Client: A tyrosine on an exposed strand marks this site on RsbW, a serine/threonine-protein kinase from Rikenellaceae. The binder is a nanobody, numbered sequentially.

Target: MKIYKFESDPIILNDIEEIVVHFIKENDIPKALRYKIIVSSLEAITNSIYHGNCCNVQKKVQFGLERRSDRVVVIVEDEGDGFDYAKLPDPTTPDNIENPDGRGVFLMMKLSDYIEFNKKGNRVQLYFNI

Starting binder: QVQLVESGGGSVQAGGSLRLSCAASGTTVSDLSVGWFRQAPGKEREGVAALYSGFNFTYYADSVKGRFTVSLDNAKNTVYLQMNSLKPEDTALYYCAATEKPRLGPASESLFDYWGQGTQVTVSA

Predicted starting complex, target first:
């Protein structure tokens, strides 16, 4: 797994597309997954910067990318206290689609085959079947 | 080890109703996320509904939304799929599937770790 560490500064979001495009090329990932991986990664990293680390530049965001035999795995982890994913807005209701926080979870869920949180709630894993 | 047993399949005329059961053993059903899948002859298996208990959230495929309902019975350690307004196109072998992991998604097969053997539902015109 290739891991990137960033300060929690929104400017790093400008680098994510290039990182993903390079990963896709190096690992022969189907181009059909490009949009799905870029958009869901941006939403996860945005949540970690703003909600997890609260834009504290001393707190890092880890962004991991890996091709497995039958899937791509993306990991985003922050240094926050974690959130209670049982209290996440329902990502499929119209109200949550219009809510910026709910929109990110909705996009991650819809664009991935599934997402998985750790118990603390400060790490999300995104899974994309190849 | 988690084990799942489906029941409640059978034959019904179009417009009828059936309730499928997924009895869990080896764990408490409230600790599981449970999905319902179906496979018609000659087609790929598709997810139709899922209850993500760790998220307090239920997913339905568009083809069944408004007609199918997933519910949980803690006392019987069982998840139900209530199927109303059944159509011939709902004819399939129905499976329940489960995971103990805190996963969320559109009921992809890869989300689930444990699978039942299936129960047949046949809807005649």
């Amino acid at each position: 797994m290739k891991i990137y560490k960033f300060e929690s500064d929104p400017i790093i979001l400008n680098d994510i597309e290039e990182i993903v495009v390079h990963f896709i090329k190096e690992n022969d990932i189907p181009k059909a997954l490009r949009y799905k991986i870029i958009v869901s990664s941006l939403e996860a990293i945005t949540n970690s910067i703003y909600h997890g680390n609260c834009c504290n530049v001393q707190k890092k965001v880890q962004f991991g990318l890996e091709r497995r035999s039958d899937r791509v795995v993306v990991i985003v982890e922050d240094e926050g206290d974690g959130f209670d994913y049982a209290k996440l807005p329902d990502p499929t209701t119209p109200d949550n689609i219009e809510n910026p926080d709910g929109r990110g979870v909705f996009l991650m869920m819809k664009l991935s085959d599934y997402i998985e949180f750790n118990k603390k709630g400060n790490r999300v894993q995104l899974y994309f079947n190849i | 080890q988690v084990q799942l047993v489906e029941s409640g399949g059978g034959s019904v005329q179009a417009g009828g109703s059936l309730r499928l059961s997924c009895a869990a053993s080896g764990t408490t059903v409230s600790d599981l996320s449970v999905g319902w899948f179906r496979q018609a002859p000659g087609k790929e298996r598709e997810g139709v509904a899922a209850l993500y208990s760790g998220f307090n959230f239920t997913y339905y495929a568009d083809s069944v939304k408004g007609r199918f309902t997933v519910s949980l019975d803690n006392a019987k350690n069982t998840v139900y799929l209530q199927m109303n307004s059944l159509k011939p196109e709902d004819t399939a072998l129905y499976y329940c599937a489960a995971t103990e992991k805190p996963r969320l998604g559109p009921a992809s097969e890869s989300l689930f770790d444990y699978w039942g053997q299936g129960t047949q539902v046949t809807v005649s015109a």

Consultant: Every structure and effect on binding here is a computed estimate, not a measurement.

Client: The binder's CDR3 residues Pro102 and Leu104 hydrogen-bond to the target's backbone and touch its Tyr85 and Met109/Ile115, respectively. Would leucine in place of Pro102 and valine in place of Leu104 make binding worse or better?

Consultant: Neither, by prediction. Both backbone bonds survive, probably because they need no particular side chain. Leucine adds the target's Phe117, while binder Ser108 leaves target Asp113.

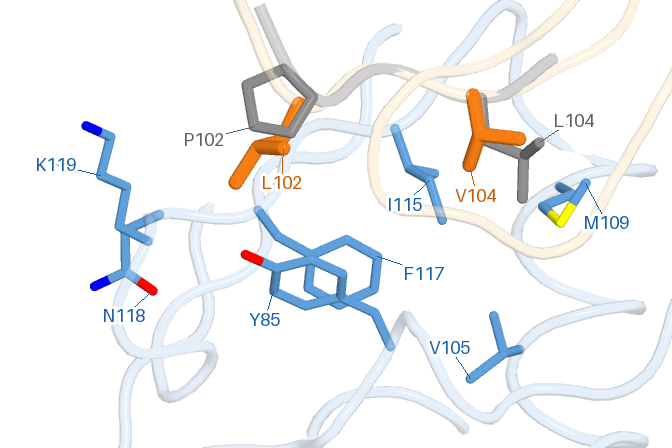
Leucine in place of Pro102 and valine in place of Leu104 near Tyr85, Met109, Ile115 and Phe117, with old side chains gray, new ones orange and the target blue. In every panel, a dashed line is a polar contact in that particular model; only those that persist from model to model count as bonds in the text.

Client: In CDR3, Ser110 hydrogen-bonds to the target's Asn129. Is asparagine in place of Ser110 bad news?

Consultant: Yes, predicted binding falls. Asparagine keeps that bond and adds the target's Tyr114, so the contacts don't explain the loss.

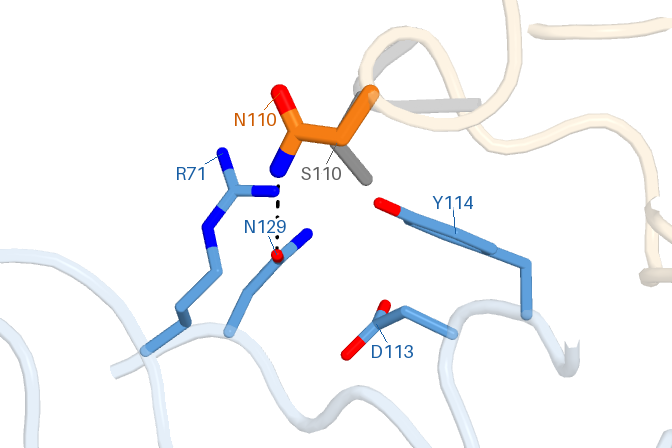
Asparagine in place of Ser110, near the target's Tyr114 and Asn129.

Client: In CDR2, Phe57 rests on the target's Asp90, Pro91, Thr92 and Met109. Is leucine in place of Phe57 favourable?

Consultant: No, it is predicted to be unfavourable. Leucine touches only the target's Leu88, presumably covering less of that loop than the ring does.

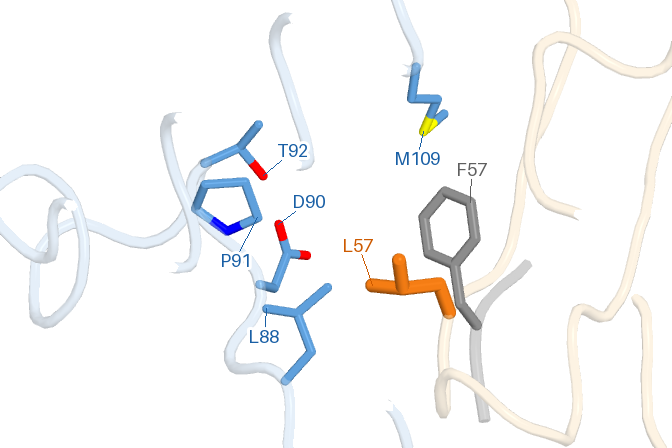
Leucine in place of Phe57, near the target's Leu88, Asp90 and Pro91.

Client: CDR3's Pro106 only grazes the target's Met109, Ser112 and Asp113. With lysine in place of Pro106, valine in place of Leu104 and asparagine in place of Ser110, does binding go down?

Consultant: Yes, in the model. Lysine, which has the backbone NH that proline lacks, bonds to the backbone of target Asp113. But Asn110 makes no bond to target Asn129 and Ser108 loses its contact, which may outweigh that.

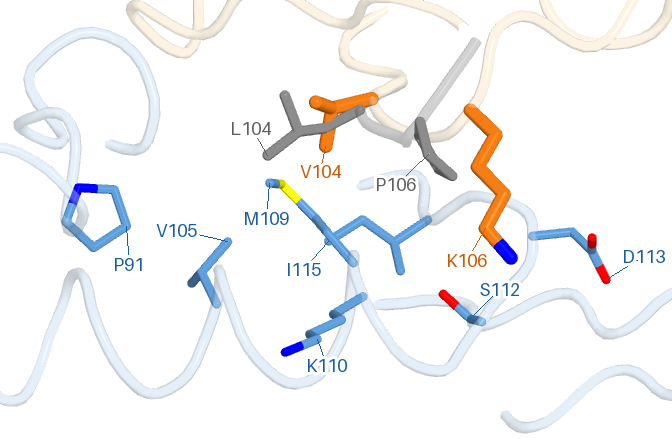
Valine in place of Leu104 and lysine in place of Pro106, near the target's Met109, Asp113 and Ile115.

Client: CDR2's Phe55 lies against the target's Tyr85 and Phe117. If I skip histidine in place of Phe55, do I miss a better binder?

Consultant: No, predicted binding drops sharply, and no reliable complex emerges. A smaller, polar ring probably suits this aromatic patch poorly.

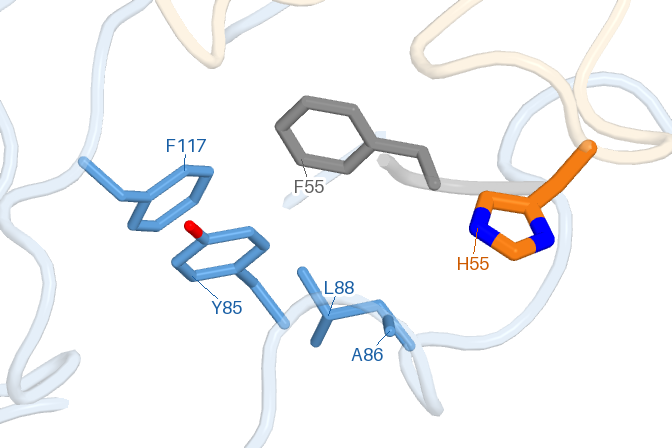
Histidine in place of Phe55, laid onto the earlier pose near the target's Tyr85 and Phe117.

Client: CDR3's Leu111 leans on the target's Tyr114. Would phenylalanine in place of Leu111 leave binding unaffected?

Consultant: No, a large drop is predicted, with the binder's position uncertain. There may be too little room for another ring beside that tyrosine.

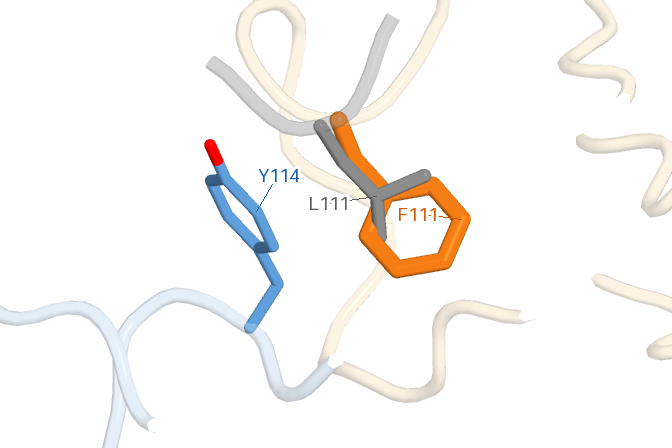
Phenylalanine in place of Leu111, beside the target's Tyr114.

Client: At those same loop and tyrosine contacts, would tryptophan in place of Phe57 and valine in place of Leu111 be worse or better?

Consultant: Worse, by prediction. Tryptophan bonds to the backbone of target Leu88 and spreads over Pro89 to Pro91, Gly102, Val105 and Phe106. Valine keeps target Tyr114, while Ser108 loses its contact. More contact need not help, though neither mutation can be blamed alone.

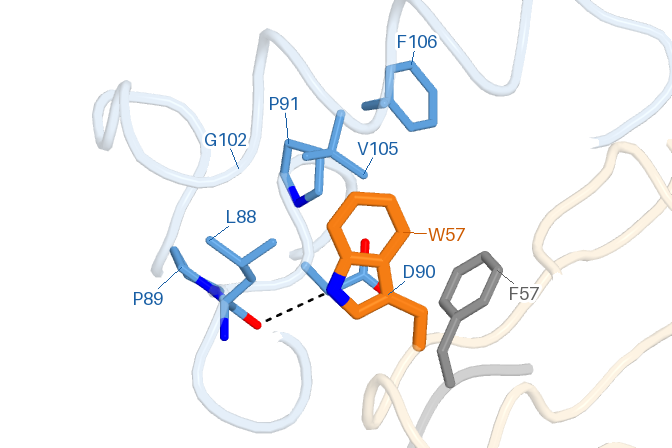
Tryptophan in place of Phe57, near the target's Leu88, Pro91 and Phe106.

Client: Pro102 and Ser110 still meet the target's Tyr85 and Asn129. Is leucine in place of Pro102 with asparagine in place of Ser110 bad news?

Consultant: Neither good nor bad, as modelled, so the start remains the best design so far. The pair adds the target's Phe117 and Tyr114, while Ser108 loses Asp113. Since asparagine alone scores as a loss, leucine seems to offset it.

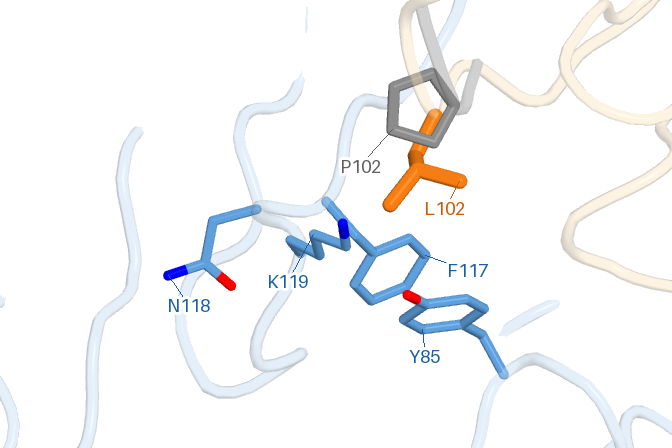
Leucine in place of Pro102, near the target's Tyr85 and Phe117.

Client: Beside the target's Asn129 and Tyr114, is asparagine in place of Ser110 with alanine in place of Leu111 favourable?

Consultant: Yes, predicted binding improves, and both mutations carry forward. Both residues touch target Tyr114, and the Asn129 bond holds. Alanine is the only difference from the asparagine-only step, so its small size may let asparagine settle against the ring.

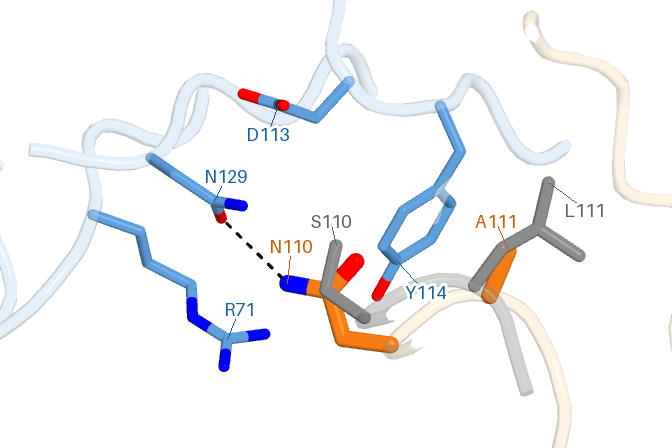
Asparagine in place of Ser110 and alanine in place of Leu111, near the target's Tyr114 and Asn129.

Client: CDR3's Arg103 touches the target's Tyr114 and forms a salt bridge with its Glu116, while Phe55 and Leu104 cover hydrophobic patches. With methionine in place of Phe55, tyrosine in place of Arg103 and arginine in place of Leu104, does binding go down?

Consultant: Yes, steeply in the prediction, leaving no trustworthy pose. Losing the ring, losing the salt bridge or putting charge against target Met109 could each contribute.

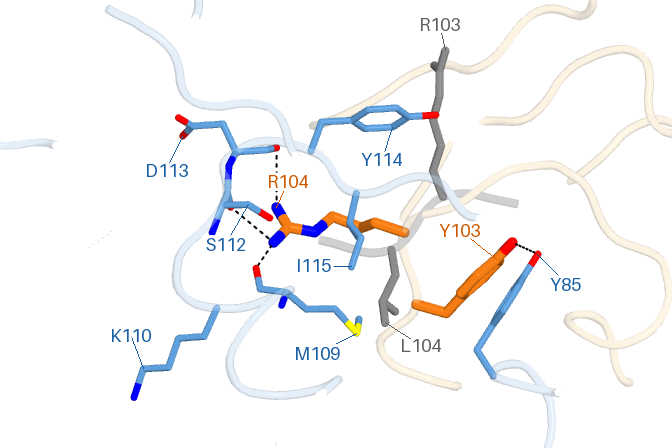
Tyrosine in place of Arg103 and arginine in place of Leu104, near the target's Met109, Tyr114 and Ile115.

Client: Arg103 and Ala111 both touch the target's Tyr114. Would skipping glutamine in place of Arg103 with lysine in place of Ala111 cost me a better binder?

Consultant: No, predicted binding is far weaker, with no dependable placement. Glutamine cannot form the salt bridge, and lysine may crowd the tyrosine, but their effects can't be separated.

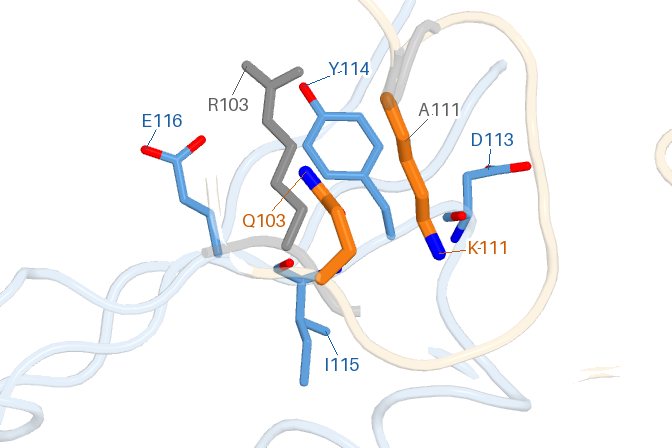
Glutamine in place of Arg103 and lysine in place of Ala111, laid onto the earlier pose near the target's Tyr114 and Glu116.

Client: Pro102 still touches the target's Tyr85 and bonds to its Phe117 backbone. Would leucine in place of Pro102 now leave binding unaffected?

Consultant: No, predicted binding rises, giving a new best design so far. Leucine keeps the same contacts and Asn110 stops packing against target Tyr114, so contacts don't explain the gain.

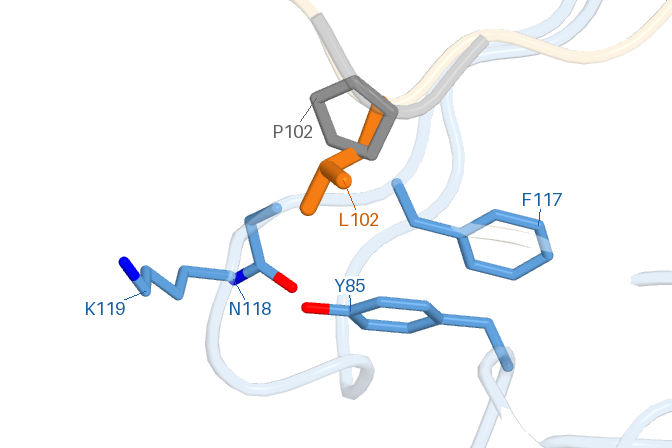
Leucine in place of Pro102, near the target's Tyr85 and Phe117.

Client: CDR2's Asn56 skims the target's Leu88 and Asp90, CDR3's Gly105 skims its Met109, Asp113 and Tyr114, and Asn110 bonds to its Asn129. Would lysine in place of Asn56, aspartate in place of Gly105 and threonine in place of Asn110 be worse or better?

Consultant: Far worse, by prediction, with no convincing complex. Aspartate might repel target Asp113 or strain the loop, although any of the three could be responsible.

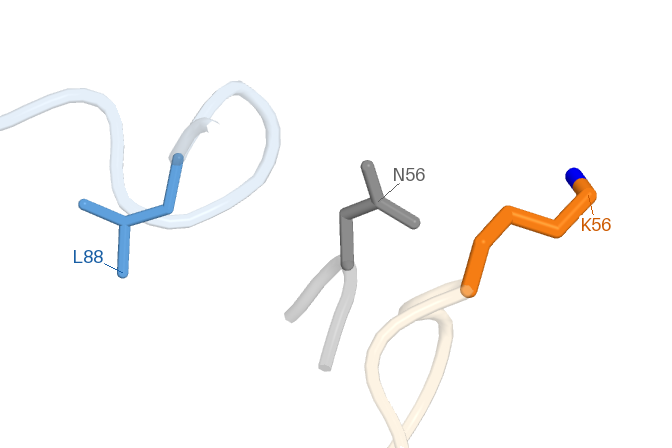
Lysine in place of Asn56, laid onto the earlier pose near the target's Leu88.

Client: Gly105 and Ser108 both sit by the target's Asp113. Is isoleucine in place of Gly105 with threonine in place of Ser108 bad news?

Consultant: Yes, the predicted loss is large and the pose unresolved. Branched side chains may not fit this stretch of CDR3, though neither is tested alone.

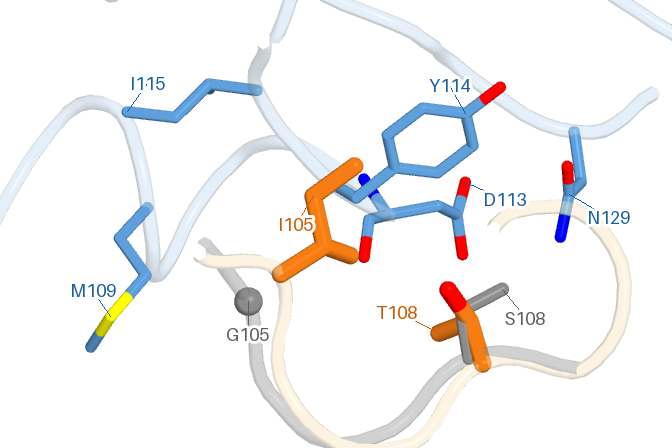
Isoleucine in place of Gly105 and threonine in place of Ser108, laid onto the earlier pose near the target's Asp113 and Tyr114.

Client: Phe57 now touches the target's Pro91 and Met109, Leu104 its Met109 and Ile115, and Pro106 hardly anything. Is leucine in place of Phe57, with valine in place of Leu104 and lysine in place of Pro106, favourable?

Consultant: Yes, predicted binding improves, and all three stay. Leucine meets target Asp90, valine keeps Met109 and the Ile115 backbone bond, and lysine bonds to the Asp113 backbone. Binder Leu102 and Ser108 gain target Phe117 and Tyr114, although Arg103 nears the like-charged target Arg71. All three appear in earlier losing steps, so context probably matters.

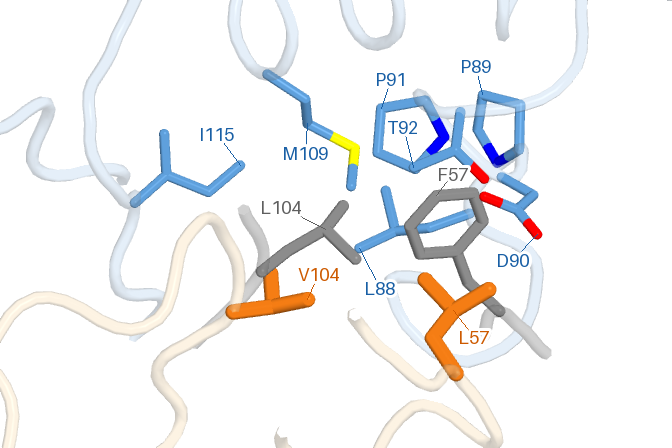
Leucine in place of Phe57 and valine in place of Leu104, near the target's Asp90, Met109 and Ile115.

Client: Which design is best overall?

Consultant: That last one, predicted to bind far better than the start: QVQLVESGGGSVQAGGSLRLSCAASGTTVSDLSVGWFRQAPGKEREGVAALYSGFNLTYYADSVKGRFTVSLDNAKNTVYLQMNSLKPEDTALYYCAATEKLRVGKASENAFDYWGQGTQVTVSA

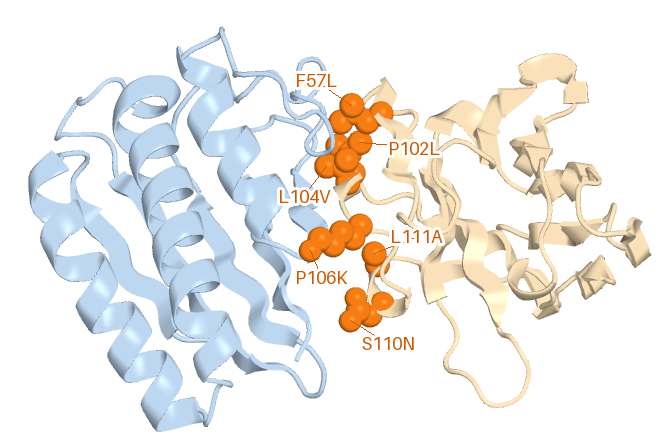
The final complex, with the target pale blue, the binder pale orange and changed side chains as orange spheres.

Client: What does this target want from a binder?

Consultant: The predictions favor a CDR3 that pairs with the target's exposed strand, with backbone bonds from binder positions 102, 104 and 106 to Phe117, Ile115 and Asp113. They favor hydrophobic side chains on the target's Tyr85, Phe117 and Met109, supplied by Phe55, Leu102 and Val104, and a positive Arg103 against its Glu116. Around target Tyr114, they favor small Ser108 and Ala111 alongside Asn110, which finally hydrogen-bonds to the target's Asp70, Tyr114 and Asn129. Leucine at 57 and asparagine at 110 appear only to suit the right company.

They argue against histidine at 55 and bulk at 111. Less certainly, since those mutations come in groups, avoid replacing Arg103 or Gly105, or putting a charge at 104.